The target was the leucyl/phenylalanyl-tRNA--protein transferase of Allorhizobium ampelinum. Its binding site combined an exposed strand flanked by acidic residues, a largely aromatic pocket containing a glutamate, and a hydrophobic helical surface.

Target sequence: MGRRSSKDRSITPDILLRAYSIGLFPMAESSDDPELFWVEPDLRGIIPLDSFHYSKSLAKIIRQKPFDIRFDTAFAAVLDKCAEPAPDRPSTWINQTIRDLYTALFQMGHAHSVEAFEGDELVGGLYGVSLGAAFFGESMFSRRSNASKICLVHLVERLRAQGFVLLDTQFTTEHLKTFGAIDVAKDEYSKMLEEAVTMANVPFLLPEEISP

The starting design was a 94-residue minibinder: MDSITLRDPERGLTVRVERRSDTLPDRSGDEDPVLAAIDLDHDGISMTSVVYSPDPDPEPLSDEELRALAERFLEEDGPRIFDPDYLDKLHRGF

Folding the sequences together gives this model.
Amino acid sequence: MGRRSSKDRSITPDILLRAYSIGLFPMAESSDDPELFWVEPDLRGIIPLDSFHYSKSLAKIIRQKPFDIRFDTAFAAVLDKCAEPAPDRPSTWINQTIRDLYTALFQMGHAHSVEAFEGDELVGGLYGVSLGAAFFGESMFSRRSNASKICLVHLVERLRAQGFVLLDTQFTTEHLKTFGAIDVAKDEYSKMLEEAVTMANVPFLLPEEISP
Amino acid sequence: MDSITLRDPERGLTVRVERRSDTLPDRSGDEDPVLAAIDLDHDGISMTSVVYSPDPDPEPLSDEELRALAERFLEEDGPRIFDPDYLDKLHRGF
Repeated sequence: MGRRSSKDRSITPDILLRAYSIGLFPMAESSDDPELFWVEPDLRGIIPLDSFHYSKSLAKIIRQKPFDIRFDTAFAAVLDKCAEPAPDRPSTWINQTIRDLYTALFQMGHAHSVEAFEGDELVGGLYGVSLGAAFFGESMFSRRSNASKICLVHLVERLRAQGFVLLDTQFTTEHLKTFGAIDVAKDEYSKMLEEAVTMANVPFLLPEEISP
Repeated sequence: MDSITLRDPERGLTVRVERRSDTLPDRSGDEDPVLAAIDLDHDGISMTSVVYSPDPDPEPLSDEELRALAERFLEEDGPRIFDPDYLDKLHRGF
């Protein structure tokens, strides 16, 4: 974690987790803006784990195993790739303060990544935050056809296997709706969130993935 | 009124809610309307929350709605965010 000036009154990783627990998530106006703002959307995007679905063509591609899928082995690299500008988004909501906060959450066991590798090359991934039985999907990137989509499929399989009950996407997109993402009214979301975050923290890694 | 400020000196909390009619980028980079900004301060740690509208041409929030936001952040959200024991309380199974 980088040094901050003595005049900065800053958000801690614990404050960030408590904000997630009540439905707030952070953004910067641009990657160069050091200030944070917090969002409480009127409609909240989720992917219901029990109705997650994907096309037969993607299912066929997944069976061909085009990528080596790993969990929590390259969190910093995934975060860096998600923070890069894209042609259709010349700036991003991920500034250095947010990157430092998510790195701290990873070290605390509250942030995780799913990574798609082609050999030793990271070609796609996603990262998110976990609290209780809630997983907040934060961002994803793709450098190969289907890489982020396949990471999302593996994320959902992992979340179901470990006992998560809520996959939050903050907002929906038309892309996410093809996987079953829906918009939920704030009052309904608050109930789902409360139920999920009052559960004991669900481990993201399988026992064999945890270093001794 | 275009803003309201509430204080709880016992908890060290101040909340200011301002009616807004500008835009901010969402996580996709699209400019979305902002209905309100909520400035929450606890002993010098500041957080600014924003309320987005899904309607591209939304009605402004009423004075009653601004007050409700201010009261919620002062009485519920702020105390939860700034209680260092809050997550432990959630996970004890009380």

All structures and changes in binding came from computational assessment of predicted interfaces, and none was measured.

## Variant 1: Tyr86Val

Tyr86, in the binder's second helix, only grazed target Arg18, Ser21 and Ile22. Against the starting design, Tyr86Val was computed to be strongly negative for binding. No reliable pose emerged, a result that the tyrosine's sparse contacts did not explain.

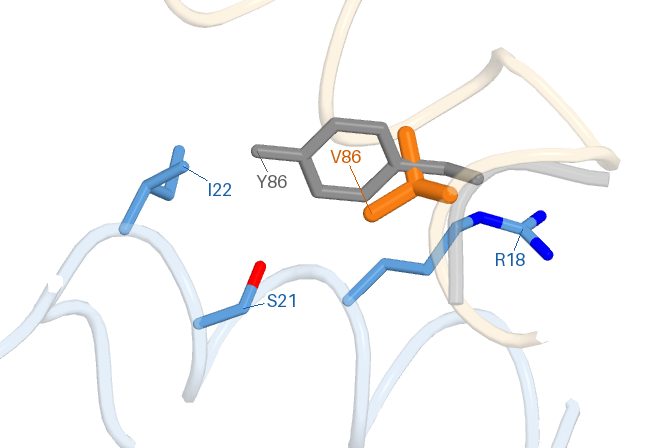
Tyr86Val near target Arg18, Ser21 and Ile22, with the old side chain gray, the new one orange and target residues blue. Each close-up shows one of several predicted models, with close polar atoms joined by dashes; the text follows the consensus of the predictions, so the two can differ.

## Variant 2: Leu24Arg, Phe82Glu, Pro84Glu

Binder Leu24 lay against target Glu29 and Phe37, Phe82 against target Ile15, and Pro84 near target Arg18. With all three charged, the predicted binding outlook was much poorer. The binder could not be placed reliably, possibly because nonpolar packing was lost.

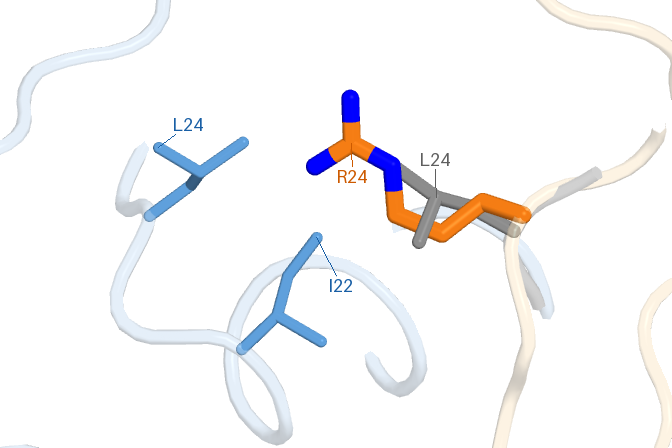
Leu24Arg, with the binders superposed, near target Ile22 and Leu24.

## Variant 3: Val50Trp

Val50, in the binder's sixth strand, touched target Phe37 and paired with the backbone of target Trp38. Modelling marked Val50Trp as probably a far worse binder. Tryptophan kept both contacts and added a backbone bond to target Glu40, but binder Leu24 lost its packing, suggesting that the bulky ring displaced neighbouring contacts.

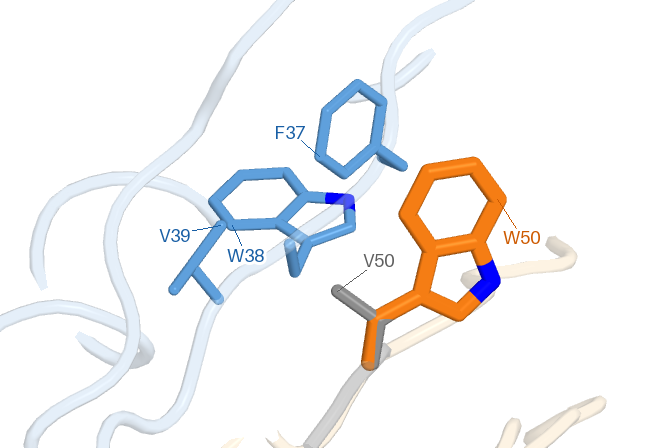
Val50Trp beside target Phe37, Trp38 and Val39.

## Variant 4: Tyr52Leu

On the same strand, binder Tyr52 rested on target Phe37 and Val39. Tyr52Leu was computed to be positive for binding and became the running best. Leucine kept only the Val39 packing but formed backbone hydrogen bonds with target Glu40 and Asp42. Longer pairing between the two strands probably outweighed the lost ring contact.

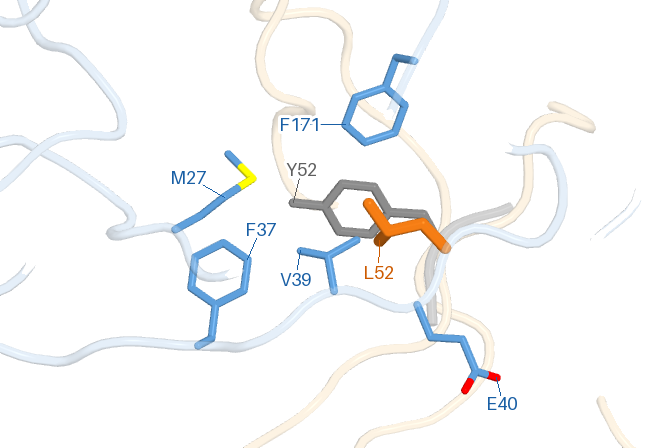
Tyr52Leu among target Phe37, Val39, Glu40 and Phe171.

## Variant 5: Leu35Ala, Pro54Asp, Ile81Leu

Binder Leu35 grazed target Asp42, Pro54 touched target Leu43, and Ile81 met target Arg18 and Ile22. The predicted outlook for these replacements was negative. Leu81 added target Ala19, but binder Ile45 lost its packing and Asp54 sat beside target Asp42, where like charges may have repelled.

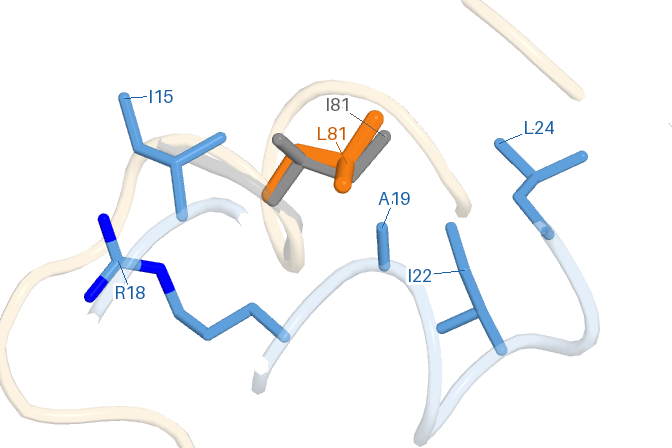
Ile81Leu near target Arg18, Ala19 and Ile22.

## Variant 6: Asp26Phe, Leu87Glu, Leu90Phe

Binder Asp26 contacted target Phe171; in the second helix, Leu87 covered target Leu17, Arg18 and Leu131, and Leu90 met target Thr198. The variant was predicted to be a far worse binder. The pose shifted, with Phe26 reaching target Met27 and Trp93 and neither helix position holding a steady contact. Glutamate probably suited the hydrophobic patch poorly, although its effect was not isolated.

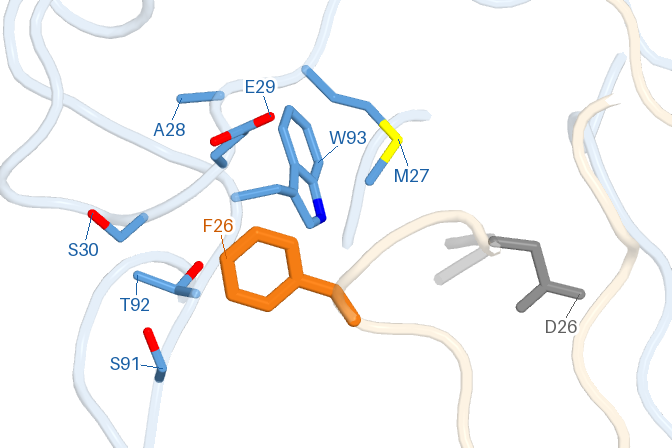
Asp26Phe, with the binders superposed, near target Met27, Glu29 and Trp93.

## Variant 7: Leu90Asp

This replacement put a carboxylate where binder Leu90 leaned on target Thr198. Against the running best, the computed effect on binding was strongly negative. No dependable pose remained, plausibly because a short, charged side chain is costly to bury and supports a helix poorly.

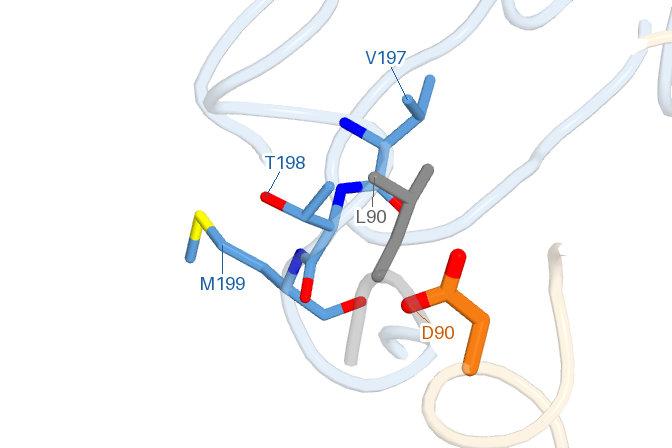
Leu90Asp, with the binders superposed, near target Val197, Thr198 and Met199.

## Variant 8: Val50Ala, Val51Lys, Leu52Tyr

Along the paired strand, binder Val50 touched target Phe37 and Val39, Val51 grazed target Glu40 and Asp42, and Leu52 touched target Val39. The predicted outlook was positive, and all three replacements entered the running best. Lys51 formed a salt bridge with target Asp42, while Tyr52 kept the backbone bonds and spread over target Phe37, Val39, Pro41 and Phe171. The small Ala50 may have made room for the returning ring, but the contributions could not be separated.

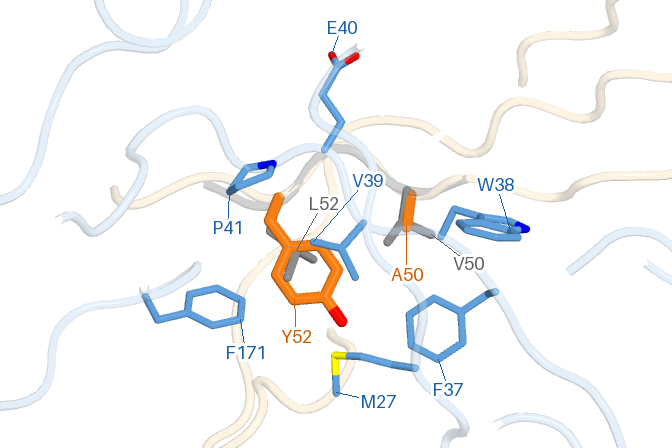
Leu52Tyr and Val50Ala against target Phe37, Val39, Pro41 and Phe171.

## Variant 9: Asp26Val

Asp26, in the binder's third strand, lay against target Phe171. Asp26Val was modelled as probably a much weaker binder. It gave no reliable pose. Since valine could also pack against a ring, the aspartate may have mattered for shaping the adjoining binder loop.

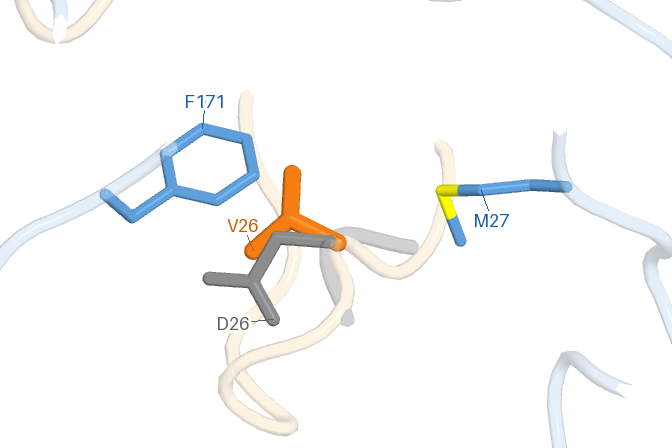
Asp26Val near target Met27 and Phe171.

## Variant 10: Arg27Phe

Binder Arg27 reached from that loop among target Phe25, Met27, Trp93 and Phe171, forming a salt bridge with Glu138 and hydrogen bonds to Gln170 and the Pro26 backbone. Arg27Phe was computed to be strongly negative for binding. No credible complex resulted, probably because phenylalanine could match the pocket's aromatic lining but supply neither the charge nor the hydrogen bonds.

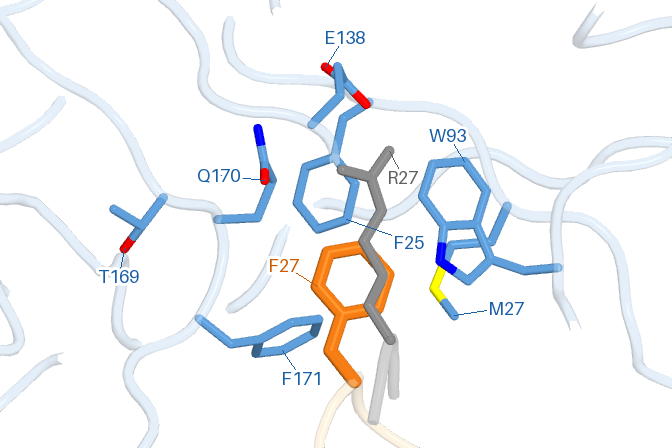
Arg27Phe among target Phe25, Trp93, Glu138 and Gln170.

## Variant 11: Asp32His, Lys51Ala, His91Arg

Binder Asp32 grazed target Phe171, and Lys51 paired with target Asp42. Binder His91 touched target Thr198 and hydrogen-bonded to the backbone of Val197 and Met199. The predicted outlook was negative. His32 packed against Phe171, and Arg91 kept the histidine's contacts while adding target Asn201. The lost salt bridge and loosened contacts of binder Tyr52 were therefore the likelier costs.

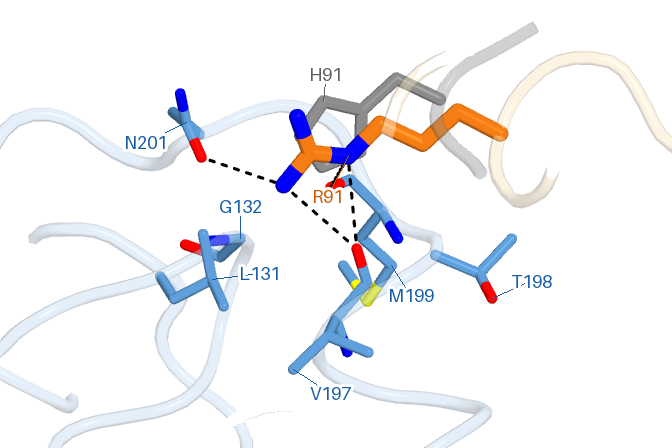
His91Arg near target Val197, Thr198, Met199 and Asn201.

## Variant 12: Ser46Tyr, Met47Trp, Asp83Tyr

Binder Ser46 skimmed target Ile11, Met47 nestled among target Ile11, Ile15 and Trp38, and the Asp83 backbone bonded to target Arg18. Modelling indicated a far worse binder. No pose was trustworthy; three large rings may have overcrowded the interface.

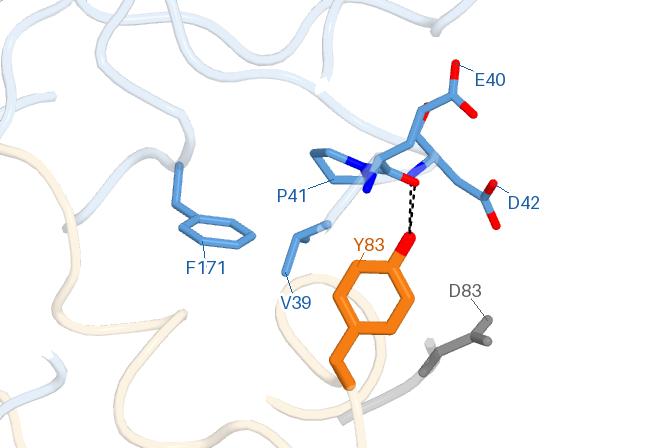
Asp83Tyr, with the binders superposed, near target Val39, Glu40, Pro41 and Asp42.

## Variant 13: Leu24Arg, Ala50Val, His91Arg

Binder Leu24 touched target Glu29 and Phe37, Ala50 paired with target Trp38 and Glu40, and His91 held target Val197 to Met199. The computed effect on binding was strongly negative. The binder found no reliable placement. Leu24Arg, shared with variant 2, was a plausible cause but was never tested alone.

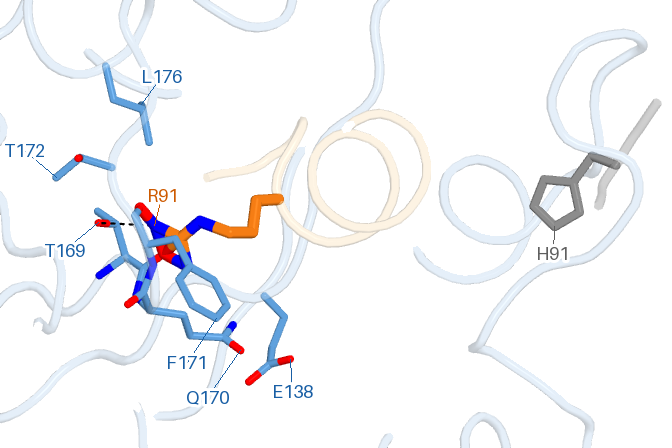
His91Arg, with the binders superposed, near target Glu138, Gln170 and Phe171.

## Variant 14: Thr48Leu, Lys51Ala, Leu87Pro

Binder Thr48 paired with the target Trp38 backbone, Lys51 with target Asp42, and Leu87 covered the patch around target Leu17. The predicted outlook was far poorer. No dependable pose emerged. Proline probably disrupted the second helix, compounding removal of the salt bridge.

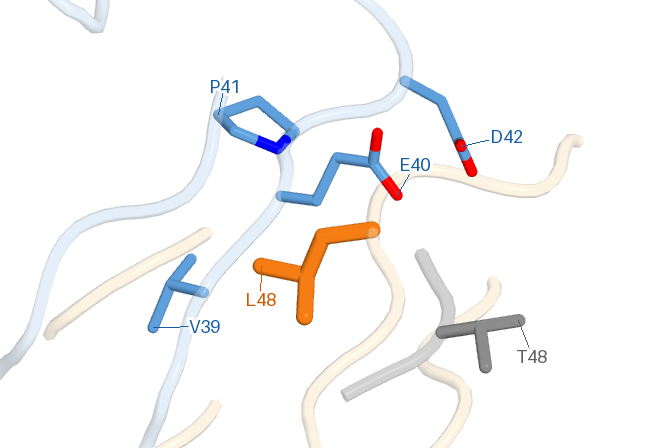
Thr48Leu, with the binders superposed, near target Val39, Glu40, Pro41 and Asp42.

## Variant 15: Ala50Val, Ile81Leu, His91Asp

Binder Ala50 made only backbone bonds, Ile81 leaned on target Ile22, and His91 bonded to target Val197 and Met199. The variant was modelled as probably a worse binder. Val50 gained target Phe37 and Leu81 gained target Ala19, but Asp91 and binder Tyr52 lost their hydrogen bonds to the target backbone. The added packing apparently did not compensate.

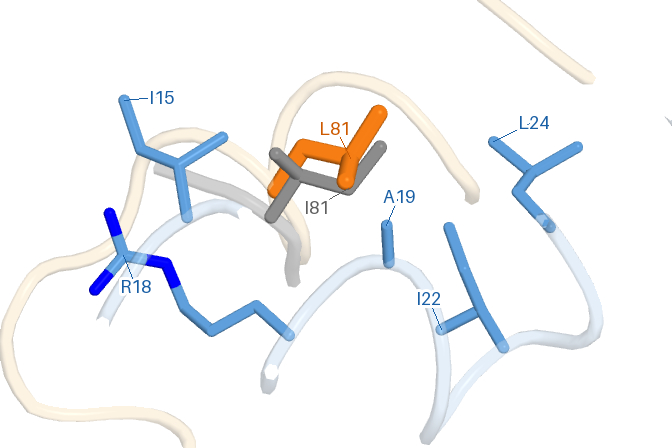
Ile81Leu among target Ile15, Arg18, Ala19 and Ile22.

## Variant 16: Ala50Asn, Lys51Tyr, Leu87Tyr

Binder Ala50 and Lys51 lay along target Trp38 to Asp42, while Leu87 rested on target Leu17, Arg18 and Leu131. Against the running best, the replacements were computed to be negative for binding. Each added hydrogen bonding: Asn50 to target Trp38, Tyr51 to target Asp42, and Tyr87 to target Leu17 and Arg18. These may not have repaid the lost salt bridge and reduced packing on target Phe37 and Trp38.

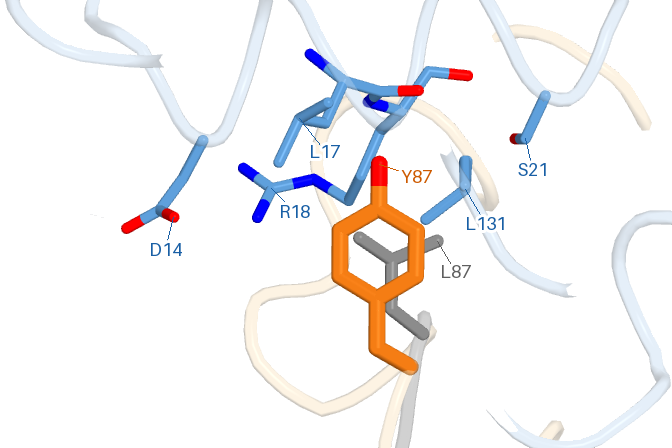
Leu87Tyr near target Leu17, Arg18 and Leu131.

## Variant 17: Asp30Arg, Asp32His, Ser46Lys

Binder Asp30 had no steady target contact, while Asp32 and Ser46 only brushed target Phe171 and Ile11, respectively. The predicted outlook was slightly positive, and this variant became the running best. His32 packed against Phe171 as binder Arg27 lost that contact; Arg30 and Lys46 remained peripheral. Reduced negative charge near an acidic site may have helped, though no replacement was isolated.

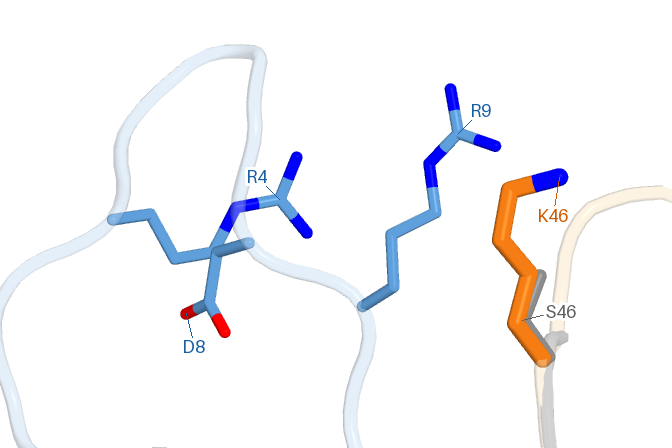
Ser46Lys near target Arg4, Asp8 and Arg9.

## Variant 18: Leu69Phe, Phe73Ile, His91Asp

Leu69 and Phe73, in the binder's first helix, lightly touched target Glu40, while His91 held the target backbone around Thr198. Modelling pointed to a much worse binder. Phe69 packed against Glu40, but Ile73 made no steady contact and Asp91 again lost the hydrogen bonds, probably because aspartate cannot donate to backbone carbonyls. Altered packing within the binder may have added to the cost.

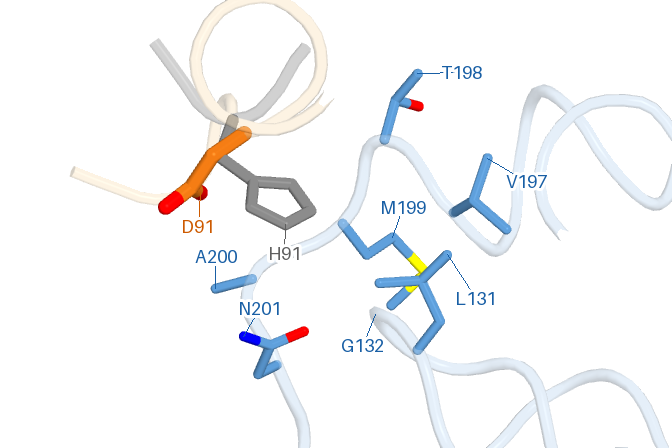
His91Asp near target Val197, Thr198, Met199 and Ala200.

## Variant 19: Asp41Arg, Lys51Pro, Pro54Asp

Binder Asp41 lacked a steady contact, Lys51 now bridged target Glu40 and Asp42, and Pro54 touched target Leu43. The computed effect on binding was strongly negative. The binder adopted a different pose, with Arg41 pairing with target Asp42, and Pro51 and Asp54 meeting the target's N-terminus. Proline, which fits strands poorly, may have broken the pairing.

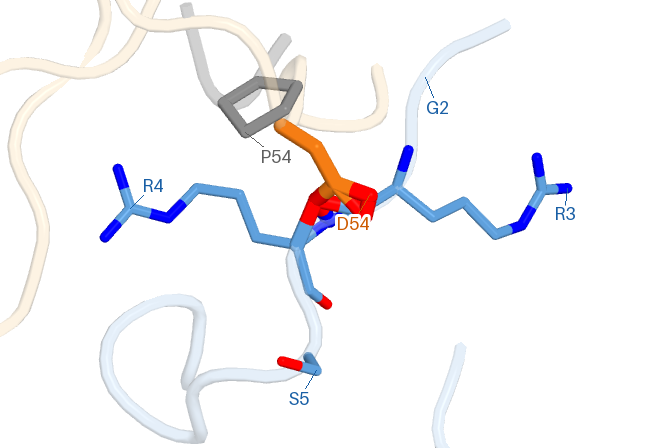
Pro54Asp, with the binders superposed, near target Gly2, Arg3 and Arg4.

## The best design and the target's preferences

Variant 17 was the best overall and was predicted to bind far better than the start. It carried Asp30Arg, Asp32His, Ser46Lys, Val50Ala and Val51Lys, with position 52 returned to tyrosine.

Final sequence: MDSITLRDPERGLTVRVERRSDTLPDRSGREHPVLAAIDLDHDGIKMTSAKYSPDPDPEPLSDEELRALAERFLEEDGPRIFDPDYLDKLHRGF

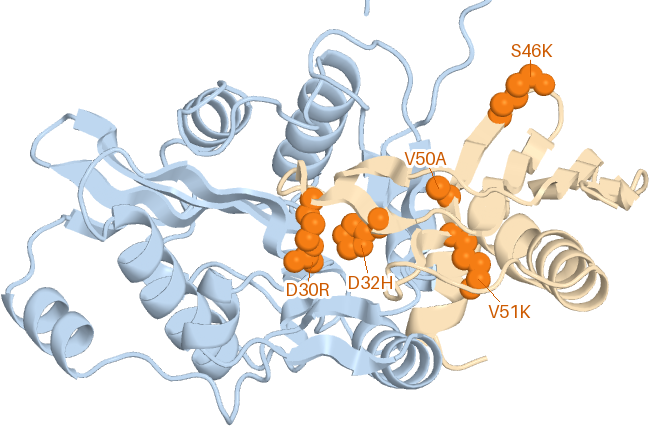
The final complex, with the target pale blue, the binder pale orange and side chains differing from the start as orange spheres.

The predictions favored a binder strand paired with the backbone of target Trp38, Glu40 and Asp42. Its best combination was a small residue at position 50, lysine at 51 facing the target's acids, and tyrosine at 52, although leucine did better there while valines occupied 50 and 51. They also favored binder Arg27 in the pocket containing target Glu138, with Asp26 beside it. In the binder's second helix, they favored aromatic Tyr86, nonpolar Leu90 and, on evidence from combined replacements only, Leu87 and a hydrogen-bond donor at 91.

The predictions disfavored tryptophan at binder position 50, valine at 26 or 86, phenylalanine at 27 and aspartate at 90. Less directly, they argued against charges on hydrophobic patches, proline within the contacting strand or helix, and extra packing gained at the expense of backbone pairing.